# Binding a mixed polar and nonpolar surface on VapC

A binding site that mixes hydrocarbon side chains with amides and charges poses a double problem: a partner must shield the nonpolar groups from water without depriving the polar ones of hydrogen bonds. One such site lies on a largely helical surface of the tRNA(fMet)-specific endonuclease VapC from Methanobacteriaceae, the target here of an 80-residue minibinder. All structures and outcomes described are computed, and none comes from measurement.

Target sequence: MIFLDASFLVALFVENDDYHEMAVKYVPEIINEEKVISKLTIAETITMLSTSLETKEIREIYNNLYENFTVIEDTDYFNDAMKVFVRYDATLSFFDSMYMYIMLMRDIYKIASFDSHFENKDKIIRVPNLPKNMKLRKR

Starting binder sequence: MEKIEISKEEKRKLLEKYAKKVEEALKKGDRKLAQQYIKELAEKLGKIKENSPLEYEFLAAFFHGSPEEAFKILKKALKE

Folding the sequences together gives this model.
Amino acid sequence: MIFLDASFLVALFVENDDYHEMAVKYVPEIINEEKVISKLTIAETITMLSTSLETKEIREIYNNLYENFTVIEDTDYFNDAMKVFVRYDATLSFFDSMYMYIMLMRDIYKIASFDSHFENKDKIIRVPNLPKNMKLRKR
Amino acid sequence: MEKIEISKEEKRKLLEKYAKKVEEALKKGDRKLAQQYIKELAEKLGKIKENSPLEYEFLAAFFHGSPEEAFKILKKALKE
Repeated sequence: MIFLDASFLVALFVENDDYHEMAVKYVPEIINEEKVISKLTIAETITMLSTSLETKEIREIYNNLYENFTVIEDTDYFNDAMKVFVRYDATLSFFDSMYMYIMLMRDIYKIASFDSHFENKDKIIRVPNLPKNMKLRKR
Repeated sequence: MEKIEISKEEKRKLLEKYAKKVEEALKKGDRKLAQQYIKELAEKLGKIKENSPLEYEFLAAFFHGSPEEAFKILKKALKE
């Protein structure tokens, strides 16, 4: 079981993304795993794609996210995500705080992400590993 | 899980088999069956030790693309 955040999904969908090749080459490692996202993941991903892709293509991606991923309903988790956000003193975005909460509640310890905020977090393994010369995204 | 090696000819035959299955499903308007065949091919490619750039793009399209988009990539891979 693996959680995927918007940074990984955008890297998959956008050919000229700096992490595109890394994301695509990692897919075989997770092809047989249950792939988990949340409603907030969808919203964040769609918003980020609007600068790179046409709306027809984004609509197709939206429909396929529901078909190919386990989508966690996160409506009732906003208060818990806020507690995580406060615990980290707003060093994680609210989106990242929600994802950490879902991962805790579902016993998910792997996240596919290029966001540095998931590096060196207790009980979280961020994948994929990057080449020595490549840095994670920071704010 | 240990990855397997297959010849270029064996991989081409695998891709051709699934391209035919996906095409037939799409012609019938059976998008769910087409997506099932795409999933089956993606799982087989995930077990293969070496994949081409277009085969990696096919794997990515399984996650985010329509079955029609995955089929286009598969046809491109067969032309190479």

At the start, the binder's third helix supplies most of the interface, laying Tyr56, Leu59, Phe62, Phe63 and His64 across the target's nonpolar groups. Each design is compared with its parent, the best design up to that point.

## 1. F63V

With F63V, in the binder's third helix, predicted affinity is essentially unchanged. Phe63 lies among the target's Leu12, Val27, Ile30, Ile31, Lys35 and Phe69. The smaller valine reaches only Val27, Lys35 and Phe69, but adds a backbone hydrogen bond with target Asn68. That bond and the remaining nonpolar contact may compensate for the missing ring. The starting design remains the parent.

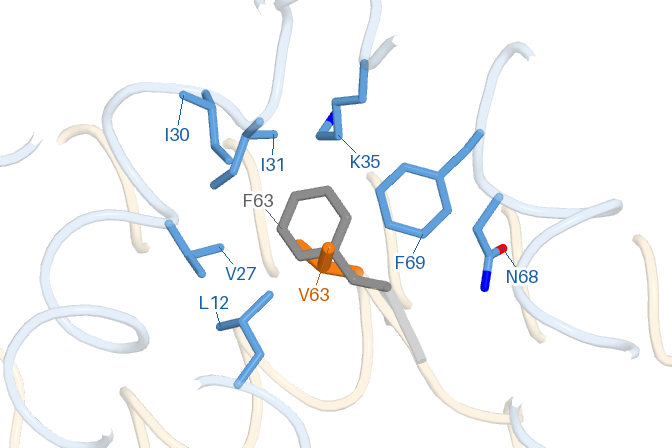
F63V near target Val27, Lys35, Asn68 and Phe69, with the old side chain gray, the new one orange and target residues blue. Here and below, any dashes link polar atoms that lie close in one sampled model; only those that persist from model to model count as bonds in the text.

## 2. E43Q

E43Q, in the second helix, gives a far better predicted binder. Glu43 only grazes target Ile31 and Asn32, whereas the neutral glutamine settles against Asn32 and forms a backbone hydrogen bond with it.

Elsewhere, binder Lys3 gains a hydrogen bond to the backbone of target Pro28, binder Arg31 a salt bridge with target Glu60, and binder Lys39 a hydrogen bond to target Asn68. Binder His64 loses its backbone bond with target Asn64. The benefit may reflect this wider reseating more than the amide itself. This design becomes the parent.

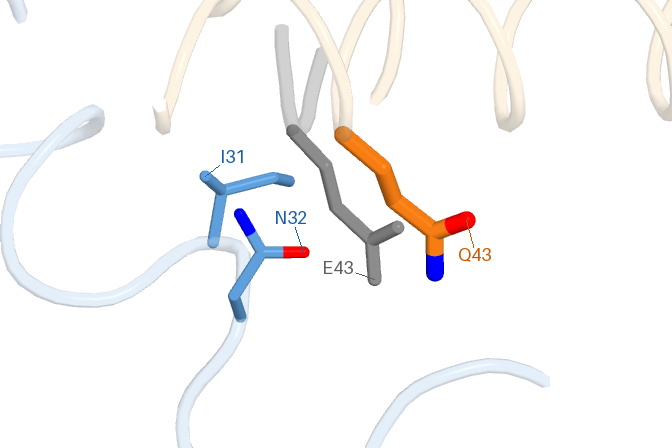
E43Q beside target Ile31 and Asn32.

## 3. E57D

Predicted binding is weaker with E57D. Glu57, in the third helix, can hydrogen-bond to target His20, while aspartate makes no lasting contact. Since the charge is preserved, the likely causes are aspartate's shorter reach and its lower tendency to form helices. Glu57 stays.

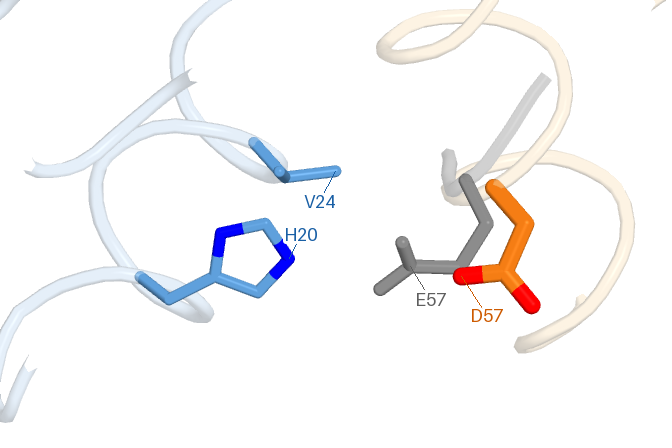
E57D with target His20 and Val24.

## 4. K47I

The K47I design is expected to be a much weaker binder. Lys47, in the second helix, only brushes target Asn32, yet with isoleucine the binder cannot be placed reliably on the target. A branched hydrocarbon may be ill suited to this polar margin, although the faint original contact does not explain so large an effect. The parent is retained.

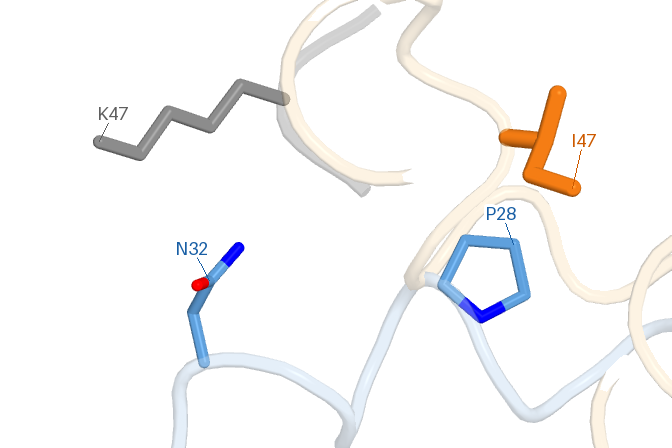
K47I near target Pro28 and Asn32, with the variant superimposed on the parent's pose.

## 5. A60F

A60F lowers predicted affinity sharply. In the third helix, the methyl group of Ala60 rests against target Val24. Phenylalanine reaches instead to target Leu12, Phe13 and His20, and binder His64 gains a hydrogen bond to target Glu57. Despite these contacts, the ring is probably too bulky for the helix to sit well. Alanine is kept.

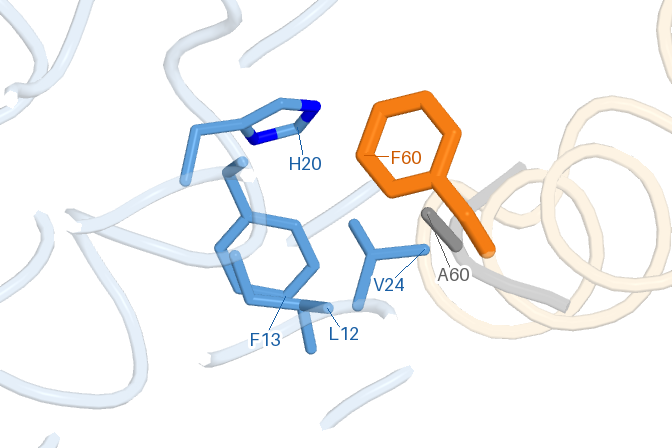
A60F among target Leu12, Phe13, His20 and Val24.

## 6. G65N

G65N, in the loop after the third helix, makes a far poorer predicted binder. Both residues merely skim target Glu60 and Asn64, so the differences lie elsewhere. The binder loses the polar links that Lys3, Arg31 and Lys39 acquire in design 2, while its Phe63 and His64 gain backbone hydrogen bonds with target Asn68 and Asn64, respectively. Glycine, lacking a side chain, may permit a loop shape that supports the parent's seating, and it stays.

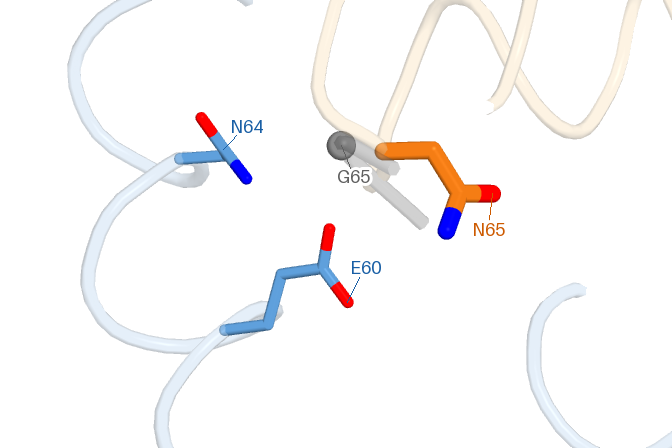
G65N beside target Glu60 and Asn64.

## 7. G46A

Predicted affinity decreases with G46A. Gly46, in the second helix, lies just within reach of target Pro28, Ile31 and Asn32, and the added methyl presses against Pro28 and Ile31. However, binder Ala42 loses contact with Ile31, and the hydrogen bonds from binder Lys3 and Lys39 disappear. Binder Glu57 now touches target His20 but approaches the like charge of target Glu15. The methyl seems to act as a wedge between closely fitted surfaces, and the change is dropped.

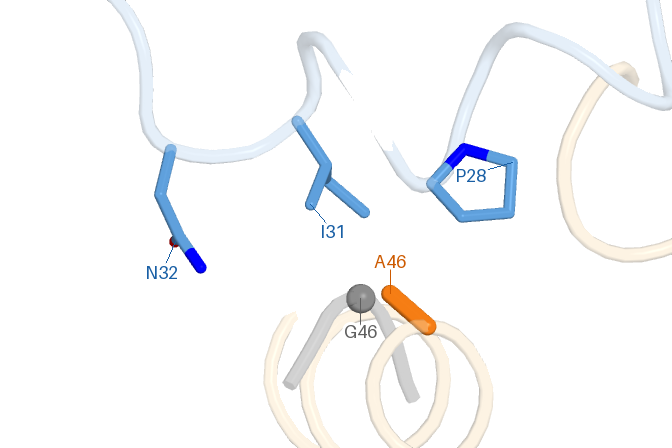
G46A facing target Pro28, Ile31 and Asn32.

## 8. Y56K+S66N

The Y56K+S66N design is expected to be a stronger binder. In the third helix, Tyr56 covers target Val24, Lys25 and Pro28, whereas lysine contacts only Pro28. Binder loop position 66 stays at the fringe of target Glu60 as either serine or asparagine, and binder Gln43 loosens its packing against target Asn32. These contacts do not explain the gain, and neither change can be credited separately. Both pass into the new parent.

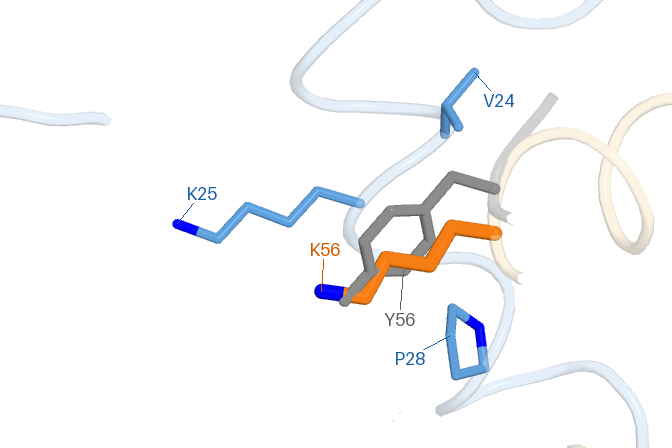
Y56K with target Val24, Lys25 and Pro28.

## 9. K47E

K47E leaves predicted binding about the same. In this parent Lys47 lies against target Asn32, which glutamate scarcely reaches. Tolerance of a charge reversal, set beside the result for isoleucine, suggests that polarity matters here more than the sign of the charge. Lys47 is retained.

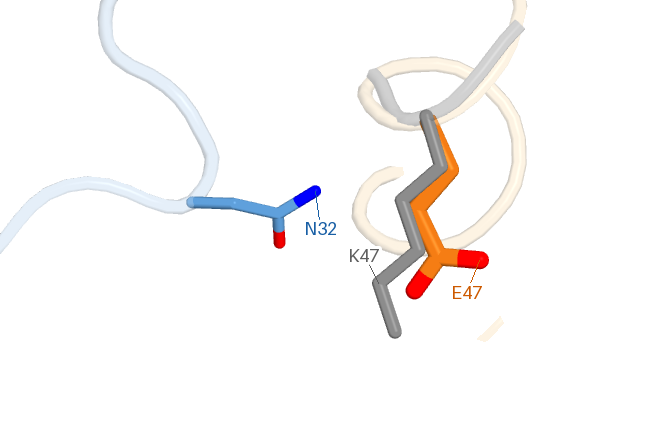
K47E beside target Asn32.

## 10. N51D

Predicted affinity is lower with N51D, in the loop between the second and third helices. Asn51 leans on target Pro28, but aspartate holds no steady contact. Binder Lys56 also leaves Pro28, while binder Glu50 moves against it. A carboxylate is harder to strip of water than an amide, which may make it a poorer neighbor for the proline ring. Asn51 stays.

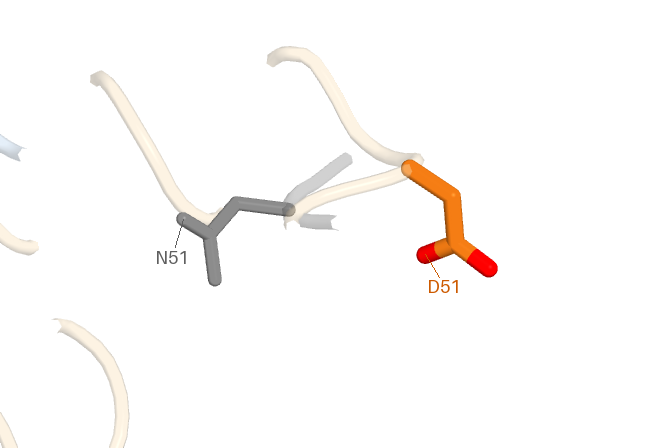
N51D, with the parent binder superimposed on the new pose and no target residue near enough to be drawn.

## 11. L59M

Predicted affinity increases with L59M, in the third helix. Leucine contacts target Val27 and Pro28, while methionine spans Pro28 and Ile31. Its flexible, unbranched chain may follow this nonpolar ridge more comfortably, even though binder Phe62 gives up a backbone hydrogen bond with target Asn64. The Met59 design becomes the parent.

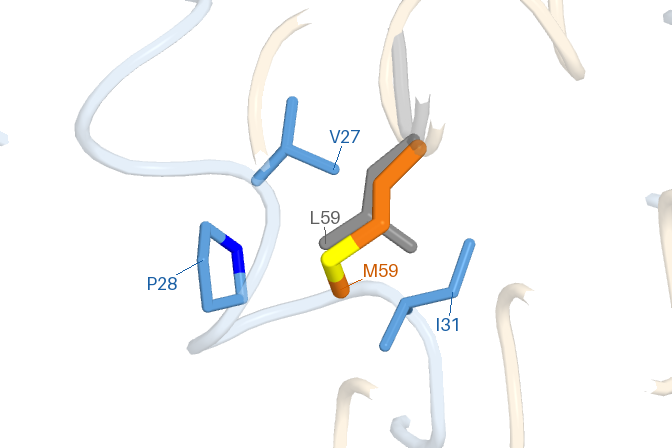
L59M against target Val27, Pro28 and Ile31.

## 12. A42Y+K56Q

A42Y+K56Q makes predicted binding much weaker. Each position keeps its partner: Tyr42 in the second helix meets target Ile31, and Gln56 in the third meets target Pro28. Around them, binder Lys3 loses its salt bridge with target Glu29, binder Gln43 its backbone bond with target Asn32, and binder Phe62 its contact with Ile31. Crowding by the tyrosine is plausible, but cannot be separated from the effect of the glutamine. Neither change is kept.

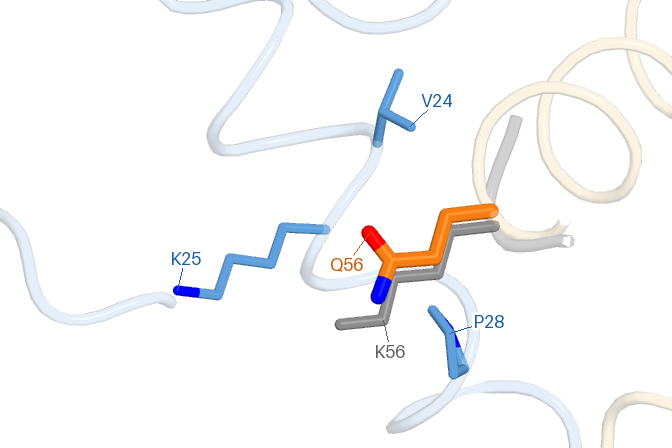
K56Q with target Val24, Lys25 and Pro28.

## 13. F63H

F63H yields a much poorer predicted binder. The parent's Phe63 nestles among target Leu12, Phe13, Val27, Ile31, Lys35 and Phe69, and forms a backbone hydrogen bond with target Asn64. With histidine, no dependable bound arrangement emerges. Since valine is tolerated in the starting design, the likely difficulty is the burial of polar ring nitrogens in a hydrocarbon pocket, more than the reduced size. Phe63 stays.

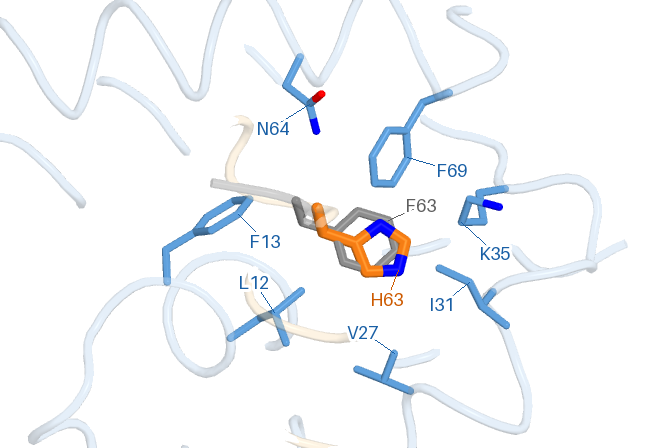
F63H superimposed on the parent's pose, among target Leu12, Phe13, Val27, Ile31 and Phe69.

## 14. Q43E

Predicted affinity holds roughly level with Q43E, which restores the starting residue. Glutamate now keeps both the packing and the backbone hydrogen bond with target Asn32, and binder Phe62 regains its backbone bond with target Asn64. Glutamine's large advantage in design 2 thus appears to depend on context, perhaps because the changes adopted since then help to maintain the seating. The parent keeps Gln43.

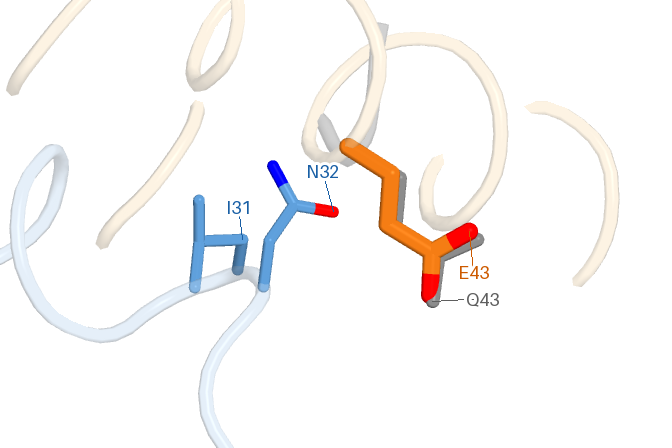
Q43E beside target Ile31 and Asn32.

## 15. G46V+H64V

With G46V+H64V, the design is expected to be a weaker binder. Val46 bears on target Pro28 and Ile31, which glycine hardly contacts. At the end of the third helix, Val64 touches target Leu12 as well as the Phe13 that histidine meets.

The polar network also shifts. Binder Arg31 trades target Glu60 for Glu67, and binder Gln43 and Glu57 gain hydrogen bonds to target Asn32 and His20, respectively. The salt bridge from binder Lys3 and the hydrogen bond from binder Lys39 are lost. Wedging at position 46 would agree with design 7, although H64V may contribute. Both changes are set aside.

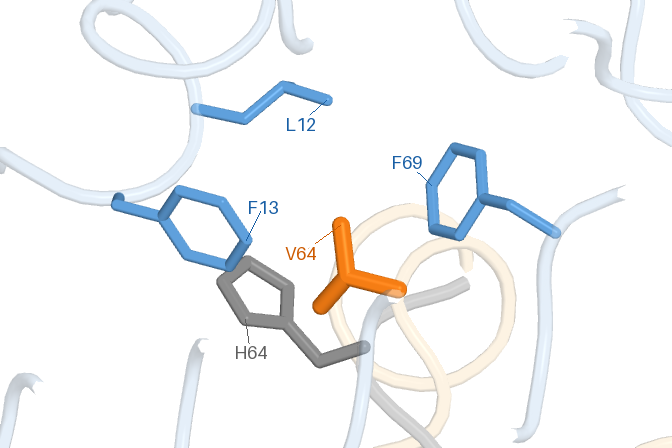
H64V near target Leu12, Phe13 and Phe69, with the parent binder superimposed on the new pose.

## 16. F63W

Predicted affinity is far lower with F63W. Tryptophan keeps all of phenylalanine's partners and adds target Ile30. Binder Met1 also comes against target Asn32, and binder His64 hydrogen-bonds to target Glu57. The contacts alone do not account for the loss, but the larger indole may strain the pocket or bury its NH group without a partner. Phe63 is retained.

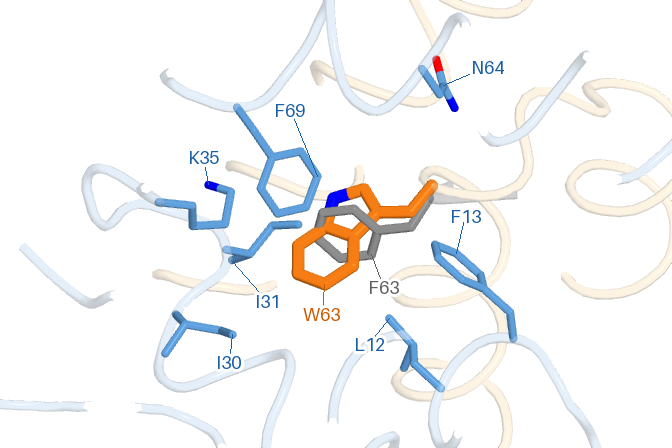
F63W among target Leu12, Phe13, Ile30, Ile31 and Phe69.

## 17. E57K

E57K gives a predicted binder comparable to the parent. Here Glu57 makes only glancing contact with target Val24, and lysine is similarly peripheral to target Glu15 and Val24. Taken with the aspartate result, this suggests that a long, helix-compatible side chain matters more than its charge. The parent stands.

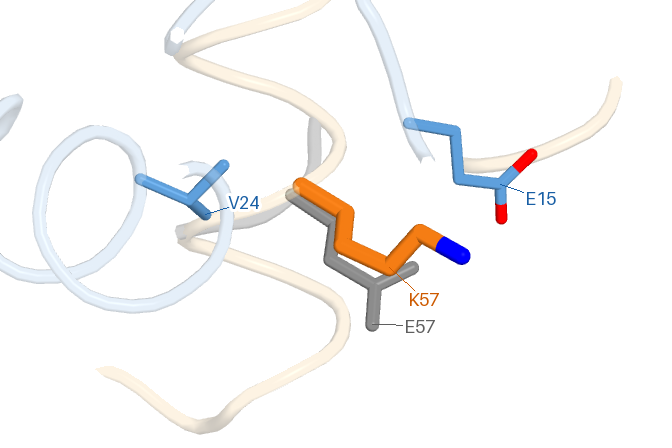
E57K near target Glu15 and Val24.

## What this surface asks of a binder

The best design overall is design 11, which carries E43Q+Y56K+L59M+S66N. Its predicted binding is far stronger than that of the starting design, and its interface is modelled with confidence.

Final binder sequence: MEKIEISKEEKRKLLEKYAKKVEEALKKGDRKLAQQYIKELAQKLGKIKENSPLEKEFMAAFFHGNPEEAFKILKKALKE

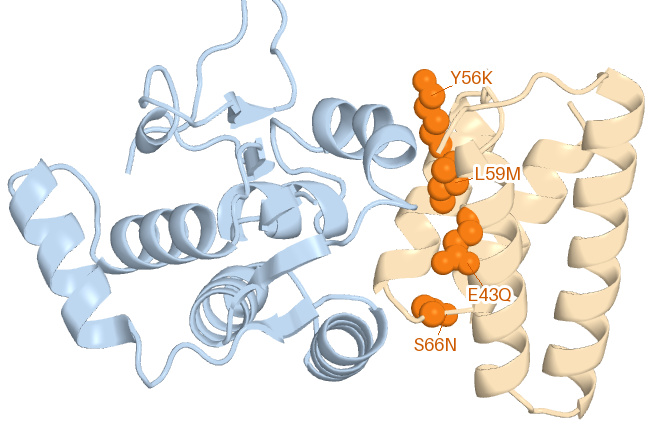
The final complex, with the target pale blue, the binder pale orange and the side chains that differ from the start as orange spheres.

The predictions favor a nonpolar center of carefully limited size. Binder Phe63 occupies the pocket formed by target Leu12, Phe13, Val27, Ile31, Lys35 and Phe69. Valine is tolerated there in the starting design, but histidine and tryptophan are strongly disfavored. Methionine is preferred to leucine at binder position 59, against target Pro28 and Ile31, while binder Phe62 and His64 extend the contact over target Ile31 and Phe13.

Around this center, the predictions favor small binder residues: Gly46, Ala60, Gly65 and, less certainly, Ala42. Added bulk is best avoided at these positions, even when it creates new contacts.

At the rim they favor polar side chains, with binder Lys3, Arg31, Lys39 and Gln43 meeting target Glu29, Glu60, Asn68 and Asn32, respectively, although glutamate also serves at position 43 in the final context. Binder Lys56 and Asn66 are supported only as a pair. Binder positions 47 and 57 accept a long side chain of either charge, but the predictions argue against isoleucine at 47 and against aspartate at 51 or 57.